Student: The target is the ferredoxin subunit of phenylpropionate dioxygenase, with this sequence: MSEQWVCAGHAGALSEDTPIEFKRTDGVEIGIYRVGDEVYALENVCPHAYALLTQGFVDEGTVECPLHEAVFDIRTGECLKGPGGRALKQYAVRLAGEEIQIKVE

The starting binder is this nanobody: EVQLVESGGGLVQAGGSLRLSCAASGFAVSKSLIGWYRQAPGKQRVVVASINKRGVTFYPDSVKGRFTISRDNAKNTVYLQMNSLKPEDTAVYYCAKRFRYGGEHYNHWGQGTQVTVSS

The two are predicted to dock like this:
């Protein structure tokens, strides 16, 4: 039941400079990132105002919101800089061969 | 040395258009996050457009549909096309290159160009 995984993209489309945007069927927007050999999936809507984090500045394991420049740690979702923001929700993600998969909740 | 030089500002009637240019040197615009920001008197500098390394653009709702950021990699130049201008768009407009140093995020700023929209 909660163990289902869905395809979110091809691994070859993902690099440290090139995150992937994925929208679940329930409307949840997820950003998928590569940091080194690992992949991470985070809430893609900035907590401060509607802006997609994947449209901002991704560098050295961080992502910066393009609207208010809040900075989040890609590995943990923690807010590193910006007005009193909460951490981003993390999602389970894996590589299954050349396929990126997000766990359905 | 990183430099950004804005041009193309001026006085325009409401409803009119302007195209701003940002000539860059010391780095490649194609490999950078470049943004246009504006600052009205007594207000904070705010982003009005950005383009990331992938070419993906962002606009806040206040200008979406009216402003377009683009780049010409051969000329190492970034543009801001501003259409349907309103008096509230009056500001000094800056281009900036975003970068990270010592775990912190910074901008290299240009000197700015004044845009004035008369009613």
């Amino acid at each position: 039941m909660s163990e289902q995984w869905v395809c979110a993209g091809h691994a070859g489309a993902l690099s440290e400079d090139t995150p992937i945007e994925f929208k679940r069927t329930d409307g949840v927007e997820i950003g998928i990132y590569r940091v080194g050999d690992e992949v991470y999936a985070l809430e893609n809507v900035c907590p401060h105002a509607y802006a997609l984090l994947t449209q901002g500045f991704v560098d050295e394991g961080t992502v910066e919101c393009p609207l208010h420049e809040a900075v989040f740690d890609i590995r943990t979702g923690e807010c590193l800089k910006g007005p009193g923001g909460r951490a981003l929700k993390q999602y389970a993600v894996r590589l299954a061969g050349e396929e990126i998969q997000i766990k359905v909740e | 040395e990183v430099q950004l030089v804005e041009s193309g500002g001026g006085l325009v009637q409401a409803g009119g258009s302007l195209r701003l240019s940002c000539a860059a040197s010391g780095f490649a615009v194609s490999k950078s996050l470049i943004g246009w920001y504006r600052q009205a008197p007594g207000k904070q500098r705010v982003v009005v457009a950005s383009i990331n390394k992938r070419g993906v653009t962002f606009y806040p709702d206040s200008v979406k549909g009216r402003f377009t950021i683009s780049r010409d990699n051969a000329k190492n130049t970034v543009y801001l096309q501003m259409n349907s201008l309103k008096p509230e768009d009056t500001a000094v407009y800056y281009c900036a290159k975003r970068f990270r140093y010592g775990g912190e995020h910074y901008n290299h700023w240009g000197q700015g160009t004044q845009v004035t929209v008369s009613s």

Tutor: All structures and outcomes here come from computation, and none from laboratory measurement.

Student: Numbering sequentially along each chain, how does H105E in the binder's CDR3 fare?

Tutor: It scores below the start, which remains our template, the best design so far. The binder's His105 rests against the target's Phe57, Glu64 and Val71 and hydrogen-bonds to Glu64. The candidate has no reliable pose, but a glutamate there would plausibly repel Glu64.

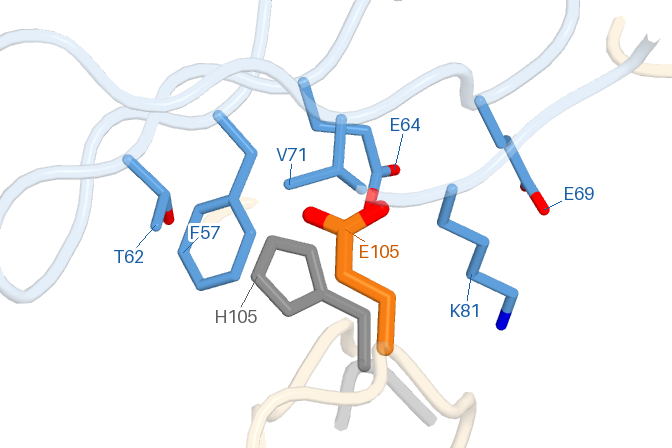
H105E laid onto the template's pose, with the old side chain gray, the new one orange and target residues, including Phe57, Glu64 and Val71, blue. Dashes in these pictures mark polar contacts in a single prediction; only those that persist from model to model count as bonds in the text.

Student: What about F58Y in CDR2?

Tutor: That also scores below the template. The binder's Phe58 sits on a nonpolar patch formed by the target's Ala51, Pro66 and Leu67. Tyrosine cannot be placed with confidence, though its hydroxyl may be hard to accommodate there.

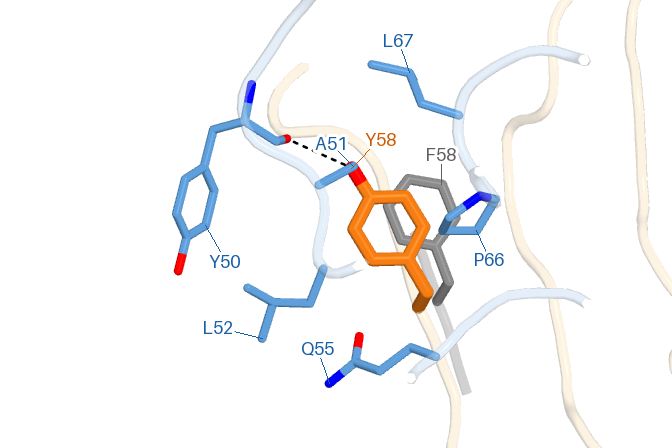
F58Y beside the target's Ala51, Pro66 and Leu67.

Student: And K53Y+F99L, spanning CDR2 and CDR3?

Tutor: The pair scores below the template. The binder's Lys53 forms a salt bridge with the target's Asp17, while Phe99 only grazes the target's Phe57. Losing the bridge could matter, but the new pose is uncertain and neither edit is isolated.

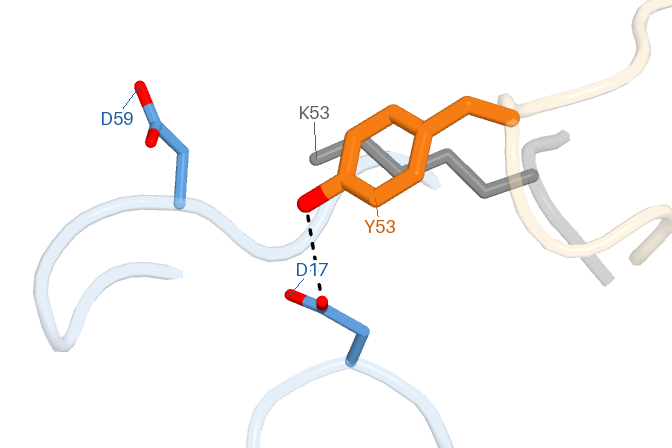
K53Y with the target's Asp17 and Asp59.

Student: What does F99P do alone?

Tutor: It scores below the template, with no dependable pose. Phe99's faint contact with the target hardly explains that. Proline may instead distort CDR3 between the binder's Arg98 and Arg100, which both form salt bridges.

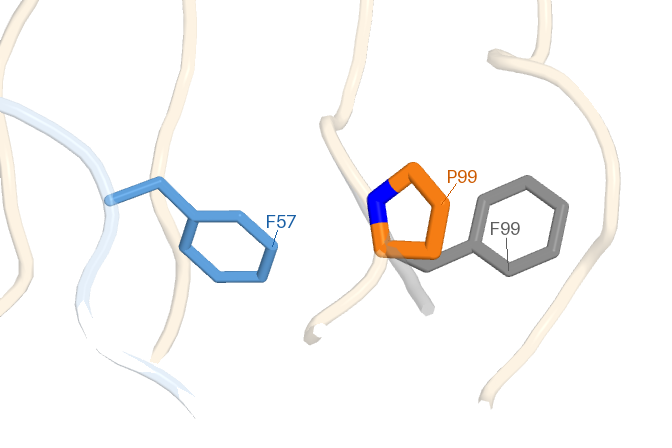
F99P laid onto the template's pose, near the target's Phe57.

Student: How about the neighbouring edit, R98M?

Tutor: This candidate scores below the template too. Arg98 lies against the target's Phe57 and pairs with its Glu64 and Glu69. Methionine is long but uncharged, so the missing salt bridges are a likely cause, although its placement is unresolved.

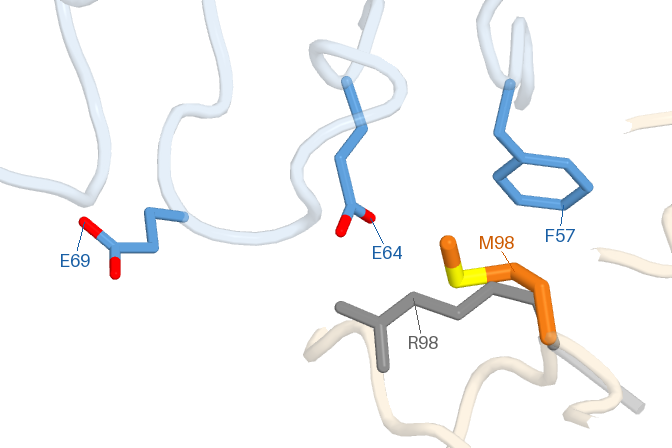
R98M with the target's Phe57, Glu64 and Glu69.

Student: What happens with R54N+H105I, in CDR2 and CDR3?

Tutor: It scores above the template and replaces it. Arg54 touches the target's Thr18 and hydrogen-bonds to its Pro19 backbone, whereas Asn54 stays against Thr18 and hydrogen-bonds to it and to the Asp17 backbone. Ile105 still meets the target's Phe57 and Glu64, giving up Val71 and the hydrogen bond to Glu64. The binder's Arg100 also gains a hydrogen bond to the target's Thr62. Since the edits come together, neither can take the credit alone.

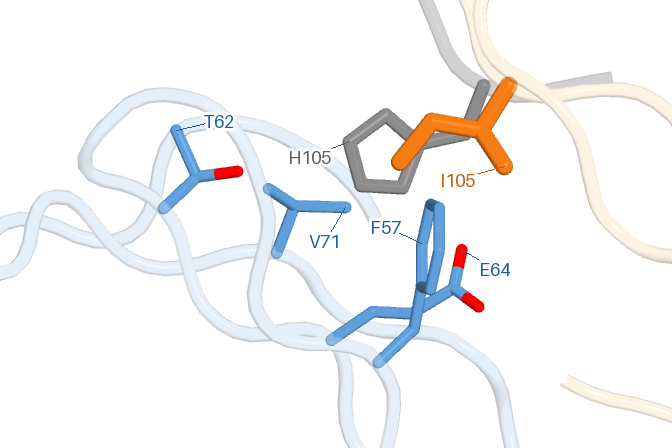
H105I among the target's Phe57, Thr62, Glu64 and Val71.

Student: And T57P in CDR2?

Tutor: It scores above the new template, so Pro57 is carried forward too. Threonine and proline alike only brush the target's Gln55, and the changes lie nearby. The binder's Asn52 gains a hydrogen bond to the target's Thr54 backbone, and Lys53 gains one to the target's Val58 backbone, plus a salt bridge to its Asp59. The binder's Asn54 loses its bond to the Asp17 backbone. Proline may help by restricting the loop's shape.

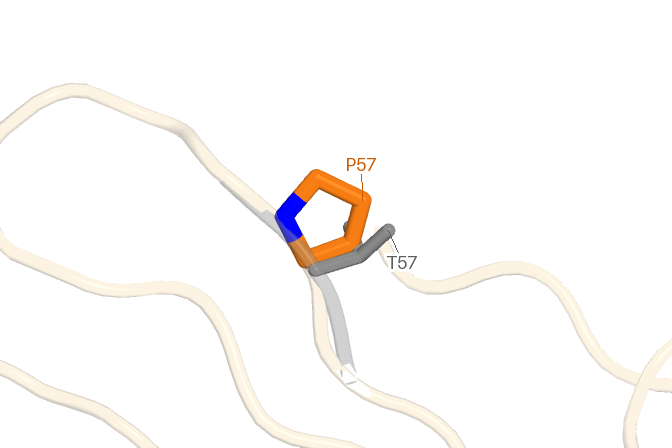
T57P, with no target residue close enough to be drawn.

Student: Where does P57T+R98F land?

Tutor: Far below the template. It undoes the proline edit and removes the charge that pairs Arg98 with the target's Glu64 and Glu69. Both edits probably contribute, though there is no trustworthy pose to inspect.

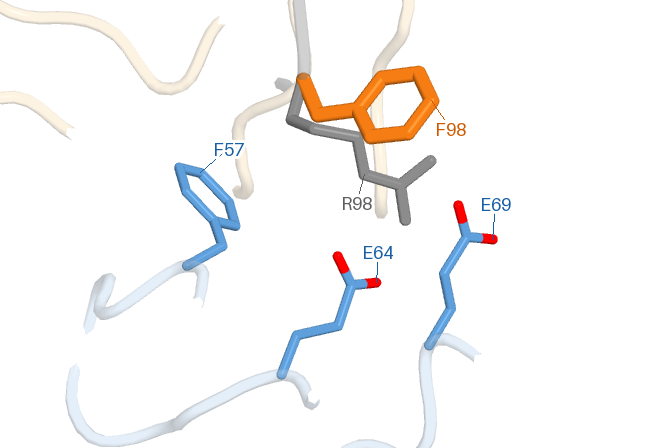
R98F laid onto the template's pose, beside the target's Phe57, Glu64 and Glu69.

Student: What about L33V in CDR1?

Tutor: It scores about level with the template, which keeps Leu33. Leucine touches the target's Gly56 and Phe57, while the shorter valine reaches only Phe57. Losing that Gly56 contact apparently costs little.

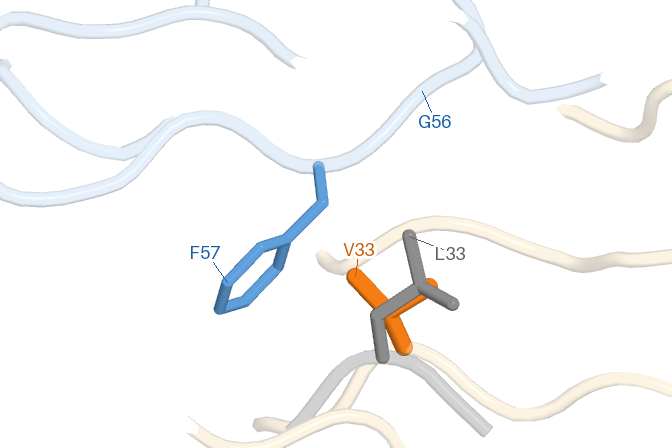
L33V next to the target's Gly56 and Phe57.

Student: How does P57S+R98L compare?

Tutor: The candidate scores far below the template and cannot be positioned reliably. Serine may loosen CDR2, and leucine cannot replace Arg98's salt bridges to the target's Glu64 and Glu69. The effects are inseparable here, but as with methionine and phenylalanine, a nonpolar residue at binder position 98 accompanies a loss.

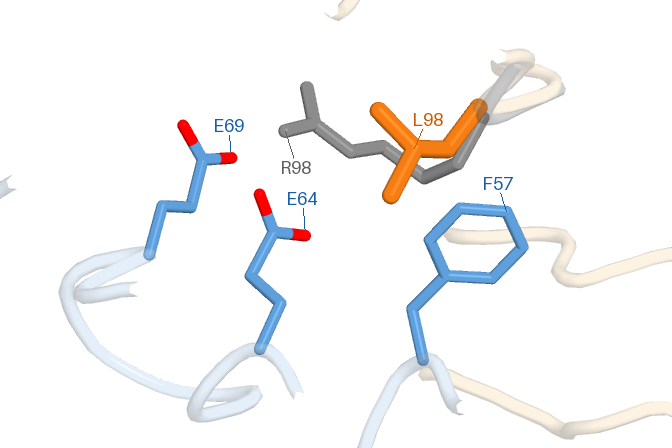
R98L laid onto the template's pose, with the target's Phe57, Glu64 and Glu69.

Student: And R100K in CDR3?

Tutor: It scores far below the template, despite keeping the charge. Arg100 forms salt bridges with the target's Asp59 and Glu60 and hydrogen-bonds to its Thr62 and Asp59 backbone. Lysine retains all of these except the Asp59 bridge. Elsewhere, the binder's Leu33 and Val56 lose contact with the target's Gly56 and Gln55, respectively, and Lys53 loses its bond to the target's Val58 backbone. Arginine's broad charged tip may span both acids and so steady the wider interface.

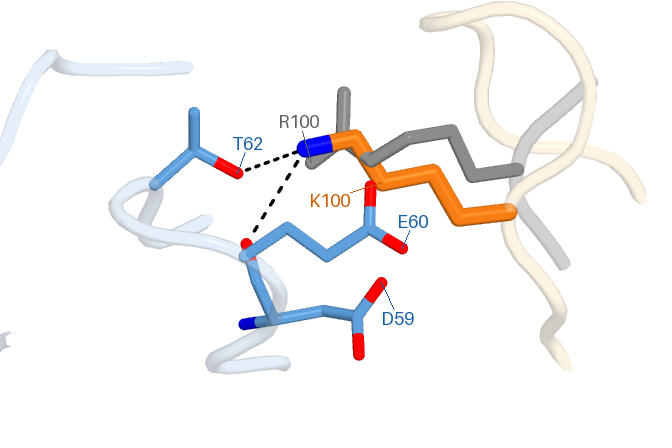
R100K with the target's Asp59, Glu60 and Thr62.

Student: What comes of F58I+R100Y?

Tutor: Together they score far below the template. The binder gives up both the ring lying on the target's Ala51, Pro66 and Leu67 and the charge facing its Asp59 and Glu60. The new contacts are uncertain, and either loss could be responsible.

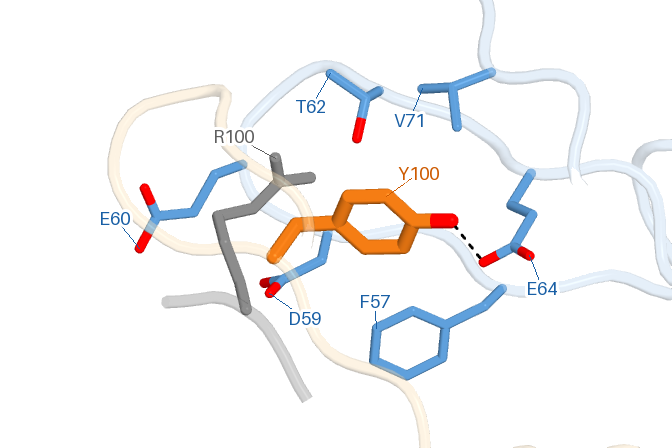
R100Y near the target's Asp59, Glu60 and Thr62.

Student: How does I105F do?

Tutor: It scores below the template. Ile105 contacts the target's Phe57 and Glu64, whereas Phe105 keeps Glu64 but trades Phe57 for Val71. The binder's Asn54 regains its hydrogen bond to the target's Asp17 backbone, while Lys53 loses its bond to the target's Val58. The bulkier ring may shift how the binder sits.

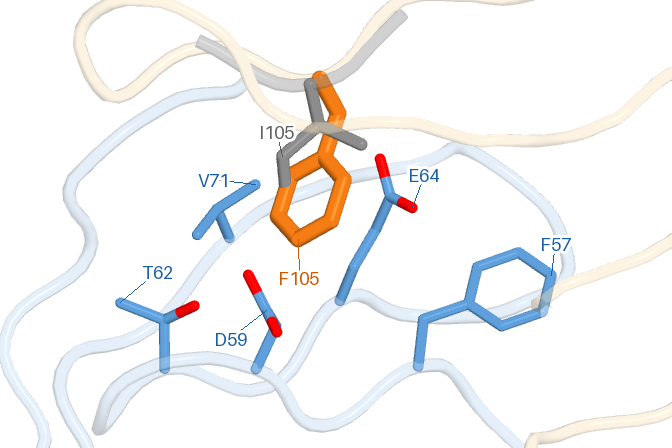
I105F among the target's Phe57, Glu64 and Val71.

Student: What about F58V?

Tutor: That edit scores far below the template. Valine keeps the target's Pro66 and Leu67 but touches Gln55 in place of Ala51. The binder's Asn52 also loses its bond to the target's Thr54 backbone, and Ile105 its contact with the target's Glu64. A small branched side chain probably covers the patch less well than phenylalanine.

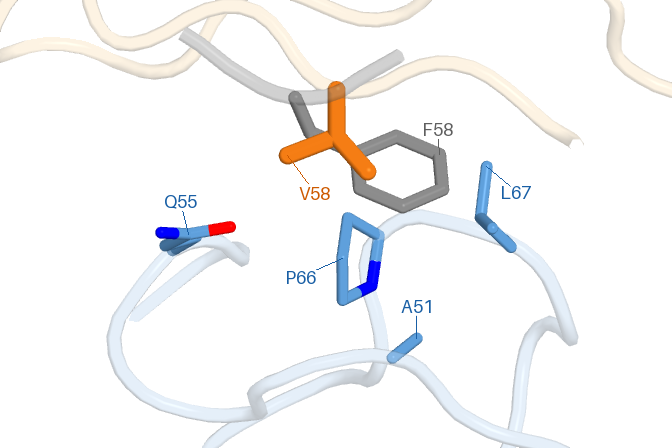
F58V with the target's Ala51, Gln55, Pro66 and Leu67.

Student: And F58N+F99D?

Tutor: This pair scores far below the template, and its pose is unresolved. Polar asparagine seems ill suited to Phe58's nonpolar patch. Aspartate replaces a ring that only skims the target's Phe57, but it adds negative charge to a loop facing acidic residues. Each edit's share is unknown.

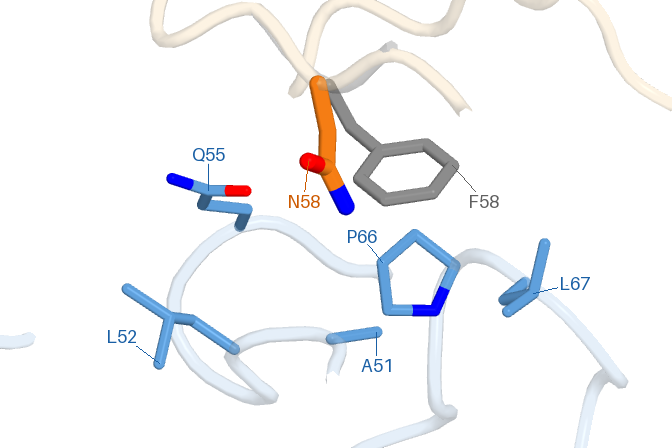
F58N laid onto the template's pose, near the target's Ala51, Pro66 and Leu67.

Student: What does L33F do?

Tutor: It scores far above the template and takes its place. Phe33 touches the same target residues as leucine, Gly56 and Phe57, so new partners don't explain the gain. The broad ring may cover the glycine backbone and the neighbouring aromatic side chain more fully.

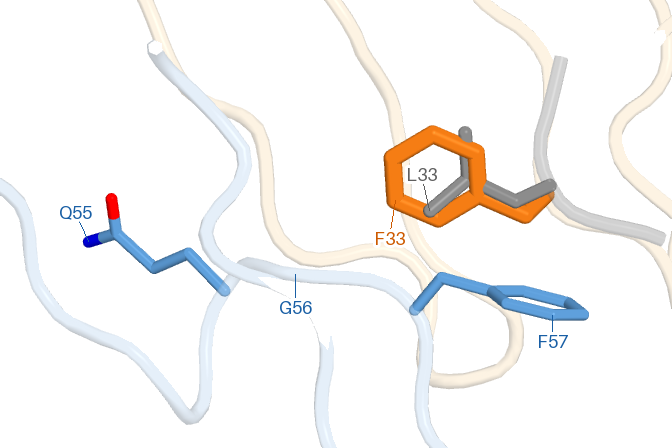
L33F beside the target's Gln55, Gly56 and Phe57.

Student: How about F33T?

Tutor: It scores far below the template, so Phe33 stays. Threonine keeps the target's Phe57 but loses Gly56. Valine loses that contact too, at little cost relative to leucine, so the drop more likely reflects the missing ring, perhaps along with threonine's polarity.

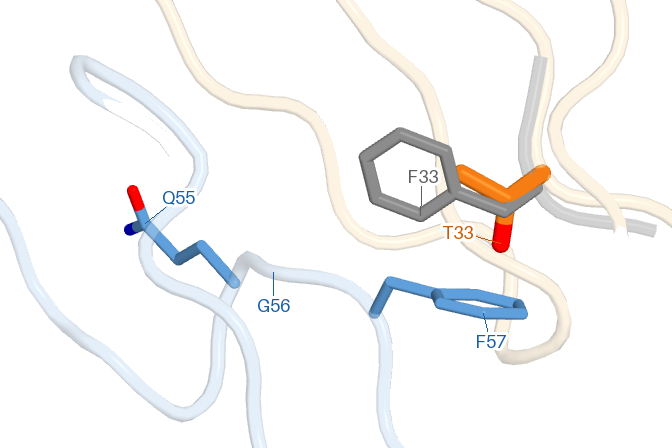
F33T beside the target's Gln55, Gly56 and Phe57.

Student: Which candidate is best overall?

Tutor: The one carrying L33F+R54N+T57P+H105I, which scores far above the start and has a confidently predicted interface. Its sequence is: EVQLVESGGGLVQAGGSLRLSCAASGFAVSKSFIGWYRQAPGKQRVVVASINKNGVPFYPDSVKGRFTISRDNAKNTVYLQMNSLKPEDTAVYYCAKRFRYGGEIYNHWGQGTQVTVSS

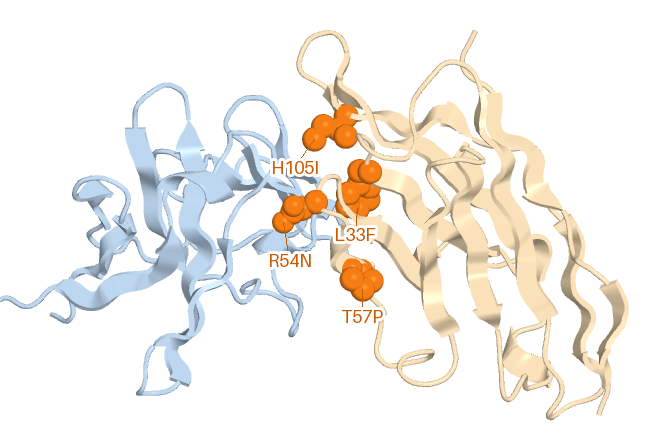
The whole final complex, with the target pale blue, the binder pale orange and the side chains that differ from the start as orange spheres.

Student: So what does this target want from a binder?

Tutor: The predictions favor aromatic packing combined with positive charges facing the target's acids. For packing, they prefer phenylalanine at binder position 33, over the target's Gly56 and Phe57, and at 58, over its Ala51, Pro66 and Leu67. For charge, they favor Arg98 facing the target's Glu64 and Glu69, and Arg100 facing its Asp59 and Glu60. The binder's Lys53 bridges to the target's Asp17 and Asp59, though no candidate isolates its contribution.

In support, they favor the binder's Pro57, probably for loop shape, and Asn54 with Ile105 as a pair. They count against threonine at binder position 33, tyrosine or smaller side chains at 58, nonpolar residues at 98, proline at 99, and glutamate or phenylalanine at 105. At 100, even lysine is predicted to be a poor substitute for arginine.